The target was an acylphosphatase from a bacterium of the PVC group, a small enzyme of a family that hydrolyzes acyl phosphates. The binding site ran along one helix, through a short turn and onto the strand beside it. The binder was a nanobody of 124 residues, numbered here sequentially and not by an antibody scheme.

Target sequence: MNLTRQQVRVRYTGDVQGVGFRYTVRKLATPLGVTGGVENLLDGSVQMVAEATPDTLRLLLTQIHASRLGAHIADEQIAWGPAQGLAGFYYR

Starting nanobody: EVQLVESGGGLVQPGGSLRLSCAASGFSSIEHLIIGWVRRAPGKGEELVARIVPFISETSYADSVKGRFTISADISKNTAYLQMNSLRVEDTAVYYCARLYYDDGSGSFKAAYWGQGTLVTVSS

Every structure and outcome described here was predicted by computation, and none was measured.

In the starting model, the nanobody's CDR1 loop spanned the site. Its residues 26 to 28 lay along the target strand around Glu76, while Glu31, His32, Leu33 and Ile34 faced the target helix from Arg58 to Ala66. Phe55 of CDR2 covered the near end of that helix, and CDR3 met the far end and the turn. Each trial edited the working design, meaning the highest-ranked nanobody up to that point.

Trial 1 made the CDR3 edit Leu100→Val, and it ranked far lower than the starting design. Leu100 had only grazed the target's His65, yet the variant had no reliable predicted pose. So faint a contact did not explain the drop, though a shorter, β-branched side chain may have disturbed the loop. Leucine stayed.

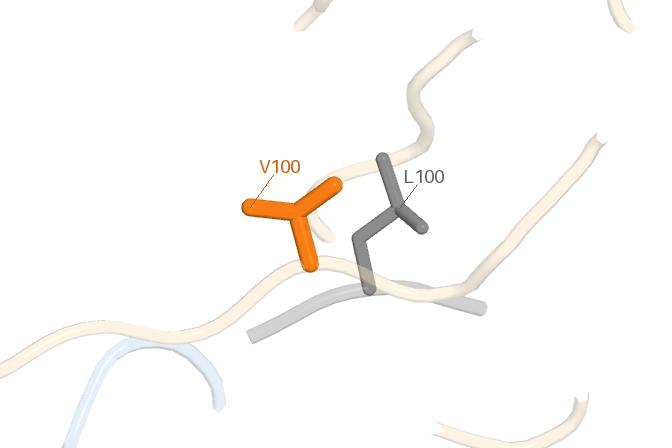
Close-up of Leu100→Val, with the old side chain in gray and the new one in orange; target residues, blue in the other close-ups, are too distant to appear. Dashes in these pictures mark polar contacts in a single prediction; the text follows the consensus of the predictions, so the two can differ.

Trial 2 combined Phe55→Tyr with Phe109→Trp and ranked higher. Phe55 had rested against the target's Asp55, Arg58 and Leu59, whereas tyrosine kept the packing on Arg58 and hydrogen-bonded to the backbone of Asp55. In CDR3, Phe109 had made no consistent contact, but the larger tryptophan reached the target's Ala66. The binder's Ile34 also gained contact with target His65, while its Ser28 lost its hydrogen bond and packing with target Ile78. Either edit could have supplied the gain, and both entered the working design.

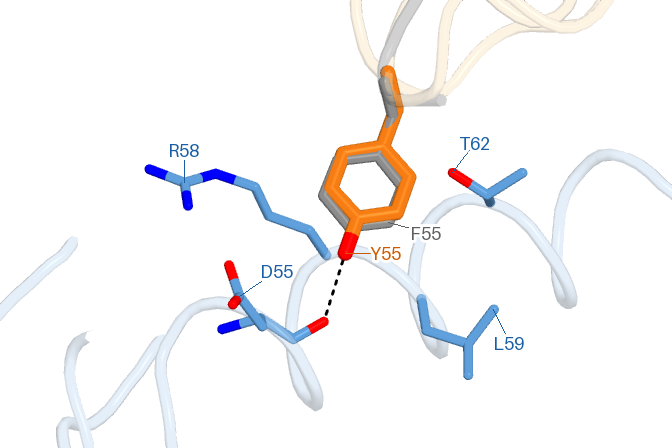
Phe55→Tyr beside the target's Asp55, Arg58, Leu59 and Thr62.

In trial 3, Ile34→Phe and Tyr55→Arg together ranked far lower. Ile34 had fitted against the target's His65 and Ala66, and Tyr55 against its Arg58, but the variant could not be placed with confidence. A phenyl ring may have crowded the helix, or the new arginine may have been repelled by Arg58. Neither edit was kept.

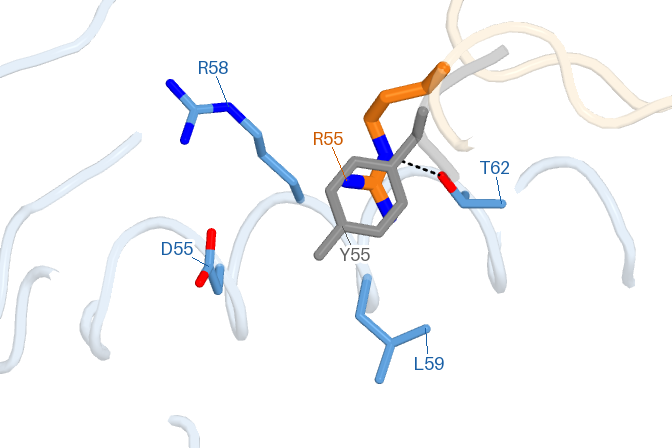
Tyr55→Arg with target residues Asp55, Arg58, Leu59 and Thr62.

Trial 4 paired Tyr55→Phe with Ala111→Pro, and the result ranked higher. The restored phenylalanine gave up the hydrogen bond and again covered the target's Asp55, Arg58 and Leu59, while the binder's Val2 lost contact with target Ala74. Position 111 had no lasting target contact before or after. Broader packing by the ring could have helped, as could stiffening of CDR3 by proline, which restricts backbone rotation. Both edits were adopted, so the working design now differed from the start by Trp109 and Pro111.

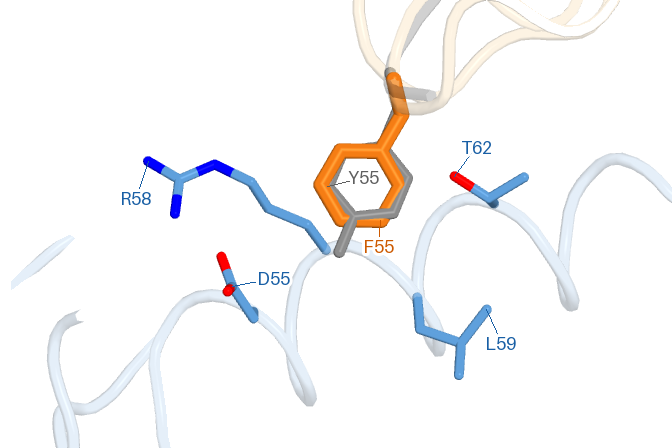
Tyr55→Phe alongside Asp55, Arg58, Leu59 and Thr62 of the target.

Leu33→His and Arg99→Leu, in trial 5, ranked far lower and were discarded. Leu33 had leaned on the target's His65, and Arg99 had hydrogen-bonded to the backbone of target Ile73. No dependable pose remained. A leucine side chain cannot donate that bond, and histidine put a polar ring in place of a greasy contact, so either change could have been responsible.

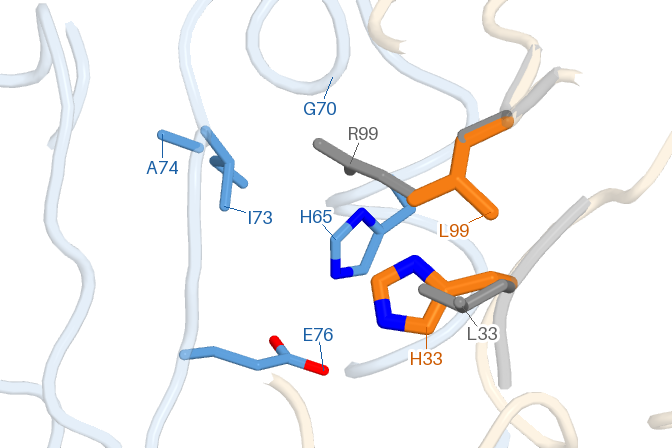
Arg99→Leu and Leu33→His, laid onto the earlier design's pose, with the target's His65, Gly70, Ile73, Ala74 and Glu76.

Trial 6 introduced His32→Ser and Phe55→Leu, and the variant ranked far lower. His32 had bridged helix and strand, touching the target's Leu61, Thr62 and Glu76 and hydrogen-bonding to Glu76 and, through its own backbone, to Thr62. Serine retained only the bond to Glu76. Leu55 met the target's Arg58 and Leu61 in a shifted pose, which lacked both the salt bridge from binder Glu31 to Arg58 and the packing of binder Tyr113. The smaller side chains probably filled the site less well, and the working design stood.

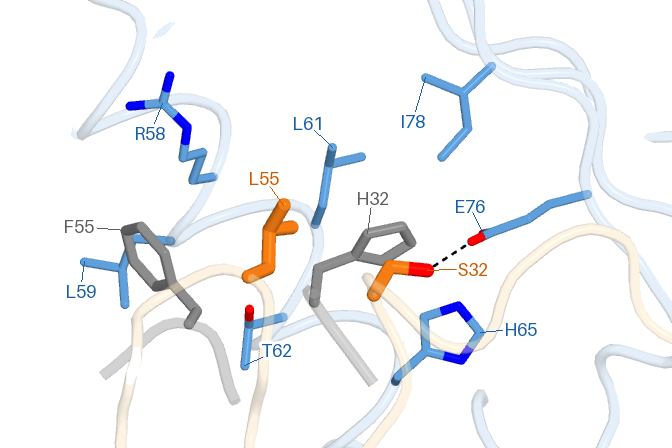
His32→Ser and Phe55→Leu among target residues including Arg58, Leu61, Thr62 and Glu76.

With Tyr113→Phe, trial 7 ranked about level with the working design. Both rings lay against the target's Ile73 and Ala74, which suggested that the ring made the contact and the hydroxyl added little. Tyrosine was retained.

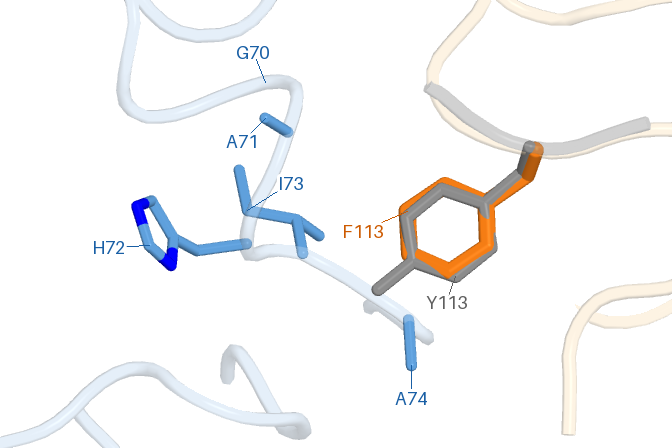
Tyr113→Phe next to the target segment from Gly70 to Ala74.

Trial 8 tested Ser28→Leu with His32→Leu and ranked far lower. Ser28 had hydrogen-bonded to the backbone of target Glu76, whereas Leu28 only brushed target Leu59. The binder's new Leu32 left the histidine's partners, settling against the target's own Leu32 and bonding through its backbone to target Gln63. Removing two polar links to Glu76 plausibly released CDR1 from the strand. Both edits were dropped.

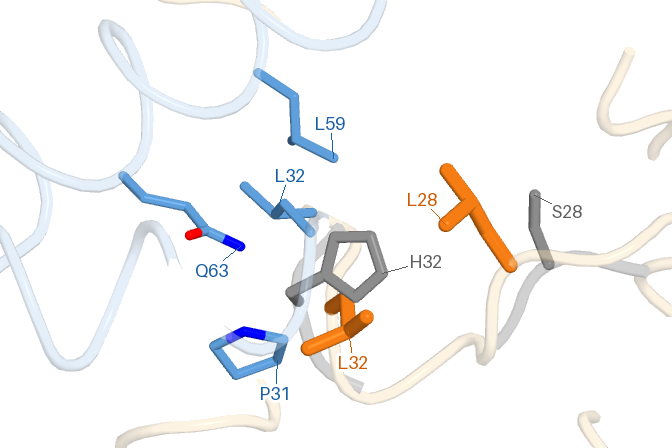
His32→Leu and Ser28→Leu, with the old binder laid onto the new pose, near the target's Pro31, Leu32, Leu59 and Gln63.

In trial 9, Phe55→Tyr came with Trp109→Tyr, and the pair ranked far lower. Tyr55 touched only the target's Arg58, Tyr109 did not hold the contact with target Ala66, and binder Ile34 lost target His65. Since Tyr55 had been part of an improvement in trial 2, the loss of tryptophan was the likelier cause, although this trial did not separate them. Neither edit went forward.

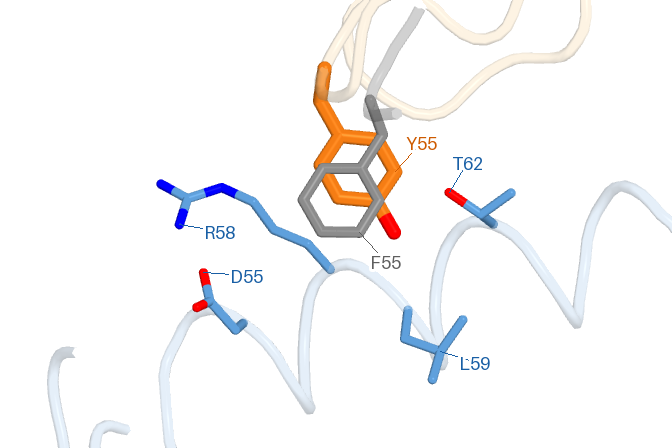
Phe55→Tyr shown with the target's Asp55, Arg58, Leu59 and Thr62.

Trial 10, Tyr102→Leu with Tyr113→Ile, ranked far lower and was set aside. Position 102 kept its backbone-to-backbone hydrogen bond with target Ala66, but Ile113 scarcely reached the target's Ile73 and Ala74. Binder Arg99 gained a bond to the backbone of target Gly70, without rescuing the design. Read with trial 7, this suggested that position 113 needed a flat ring, though Tyr102 may also have supported the loop.

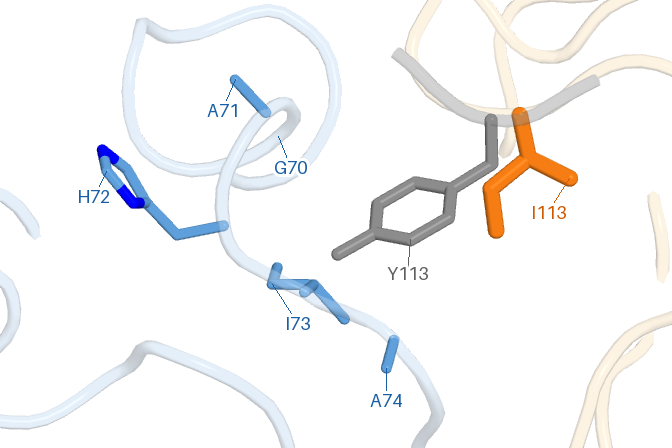
Tyr113→Ile beside target residues Gly70 through Ala74.

Trial 11 made the single edit Phe27→Tyr, which ranked higher. Although Phe27 had touched the target in the starting model, it no longer did so steadily in the working design. Tyr27 lay against target Glu76, and binder Arg99 gained packing on target His65 and a hydrogen bond to the backbone of target Gly70. The more polar ring may have suited the glutamate's surroundings, though no hydrogen bond from its hydroxyl was seen. Tyr27 joined the working design.

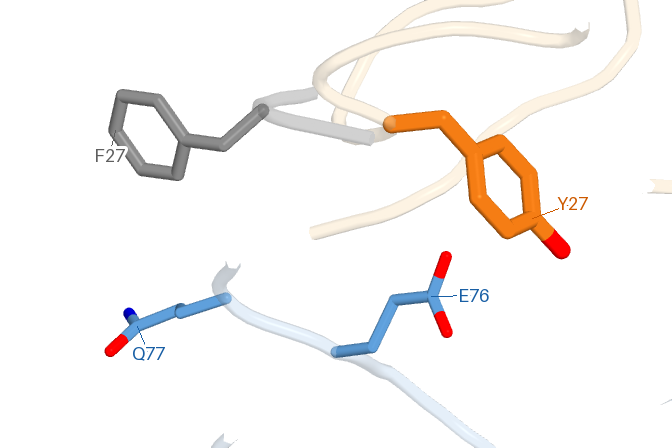
Phe27→Tyr with the target's Glu76 and Gln77.

Ser28→Asn, alone in trial 12, ranked far lower. By this stage Ser28 only skimmed the target's Ile78, and asparagine found no stable partner. The pose moved, and the binder's Tyr27 and His32 both lost their packing on target Glu76. Serine's small size therefore seemed to matter for positioning its neighbors, a reading that also fitted the leucine of trial 8. Serine remained.

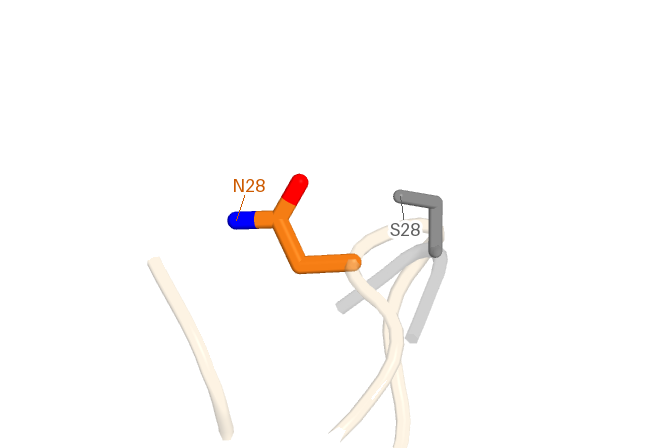
Ser28→Asn, with the old binder laid onto the new pose and no target residue near enough to draw.

Trial 13 brought Pro54→Leu to CDR2, and the ranking was essentially unchanged. Neither residue engaged the target consistently, despite sitting next to the binder's Phe55. The working design kept proline.

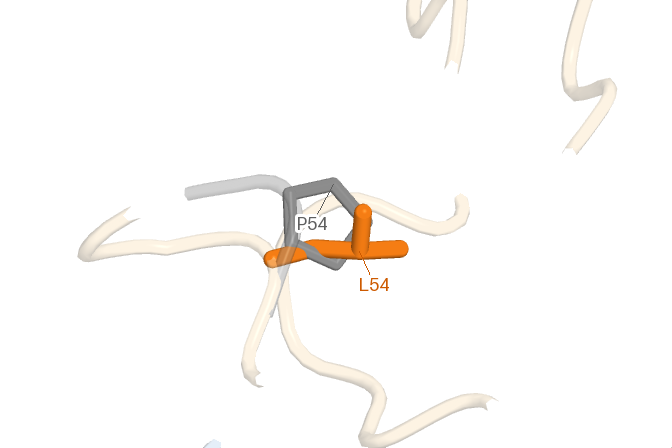
Pro54→Leu, with no target residue close enough to be shown.

In trial 14, Glu31→Phe and Trp109→Thr ranked far lower. Glu31 had formed the salt bridge with target Arg58, Trp109 had covered target Ala66, and without them the prediction found no convincing pose. Phenylalanine offered no charge to pair with arginine, and threonine had much less reach, but their shares of the loss could not be told apart. Both were rejected.

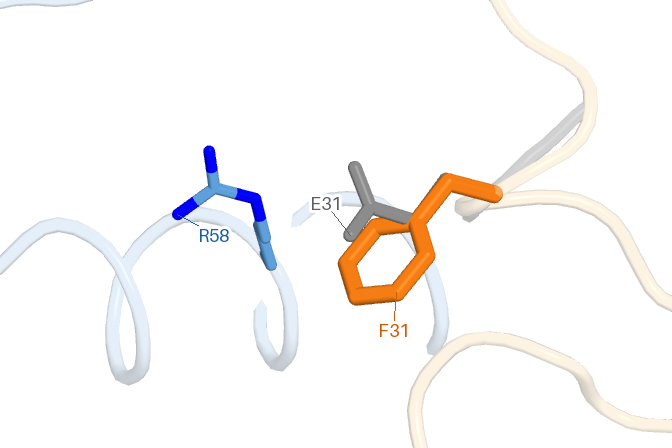
Glu31→Phe, laid onto the earlier design's pose, beside the target's Arg58.

Trial 15 joined His32→Ser to Phe55→Val and ranked far lower, leaving the working design as it was. His32 had engaged the target's Leu61, Thr62 and Glu76, and Phe55 its Asp55, Arg58 and Leu59. The variant had no trustworthy placement. As in trial 6, shrinking both side chains probably removed too much packing surface.

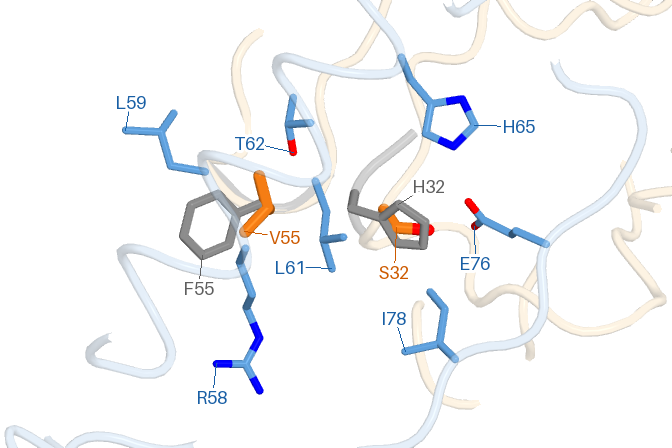
His32→Ser and Phe55→Val, laid onto the earlier design's pose, with target residues including Arg58, Leu59, Leu61, Thr62 and Glu76.

Trial 16 tested Trp109→Thr by itself, and it ranked far lower. The contact with target Ala66 gave way to an uncertain pose, so this edit alone was enough for a loss like that of trial 14, and the importance of Glu31 remained open. Phenylalanine and tyrosine had also failed to hold Ala66, suggesting that the larger indole was needed to span the gap. Tryptophan stayed.

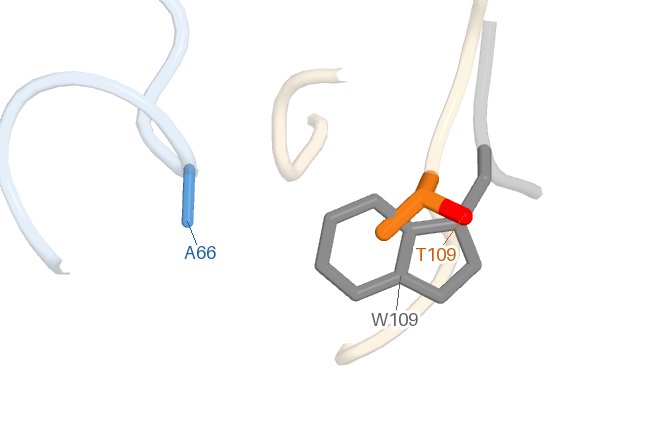
Trp109→Thr, laid onto the earlier design's pose, near the target's Ala66.

Trial 17 combined Leu33→Thr with Phe55→Glu, and the design ranked far lower. Thr33 still touched target His65. Glu55 met the target's Arg58, forming a salt bridge with it and a hydrogen bond to Thr62, but no longer covered Asp55 or Leu59. Meanwhile binder Tyr27 lost target Glu76, and binder His32 lost its hydrogen bonds to target Thr62 and Glu76. The new polar contacts apparently did not make up for those lost, and neither edit was kept.

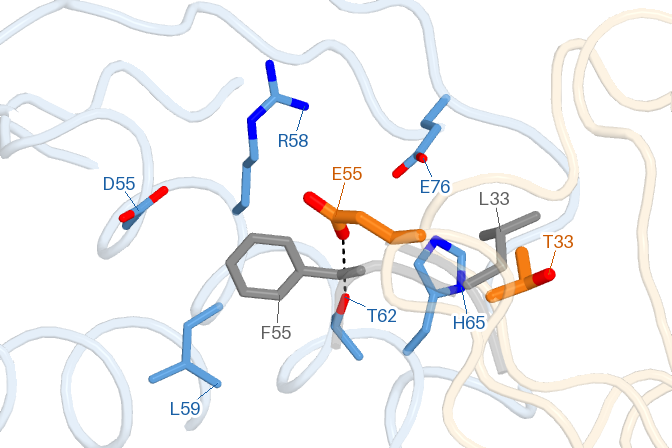
Phe55→Glu and Leu33→Thr with the target's Asp55, Arg58, Leu59, Thr62, His65 and Glu76.

The best design overall was the one from trial 11, carrying Phe27→Tyr, Phe109→Trp and Ala111→Pro. It ranked far higher than the start, and its interface was predicted with confidence.

Final nanobody: EVQLVESGGGLVQPGGSLRLSCAASGYSSIEHLIIGWVRRAPGKGEELVARIVPFISETSYADSVKGRFTISADISKNTAYLQMNSLRVEDTAVYYCARLYYDDGSGSWKPAYWGQGTLVTVSS

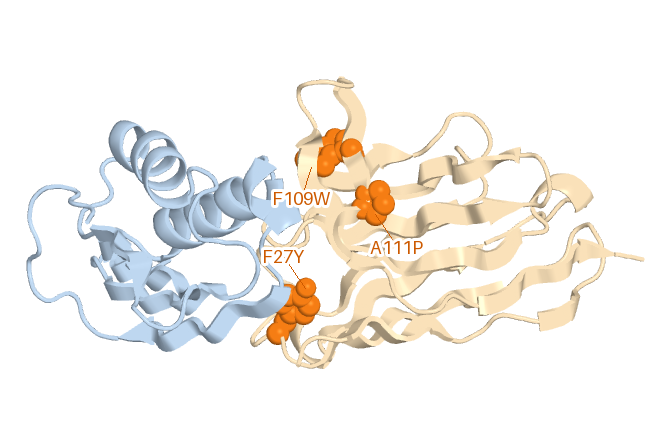
The whole final complex, with the target in pale blue, the binder in pale orange and the side chains that differ from the start as orange spheres.

Against this target, the predictions favored a binder that covered the helix with hydrophobic side chains and held the turn and strand with polar and aromatic ones. On the helix, that meant Phe55 over the target's Asp55, Arg58 and Leu59, aliphatic Leu33 and Ile34 at its His65, and a large tryptophan at position 109 reaching its Ala66, with acidic Glu31 opposite its Arg58. Toward the strand, the binder's His32 and Tyr27 met target Glu76, a small Ser28 appeared to keep them in place, and Arg99 bonded to the target backbone at Gly70 and Ile73. Either tyrosine or phenylalanine served at binder position 113, position 54 tolerated leucine, and Pro111 was never tested alone.

The clearest changes to avoid, each predicted to be costly by itself, were Ser28→Asn, Leu100→Val and Trp109→Thr. On the less direct evidence of paired edits, the predictions also disfavored charged or smaller side chains at binder position 55, replacing His32 or Arg99, polar residues at 33, extra bulk at 34 and removing the ring at 113.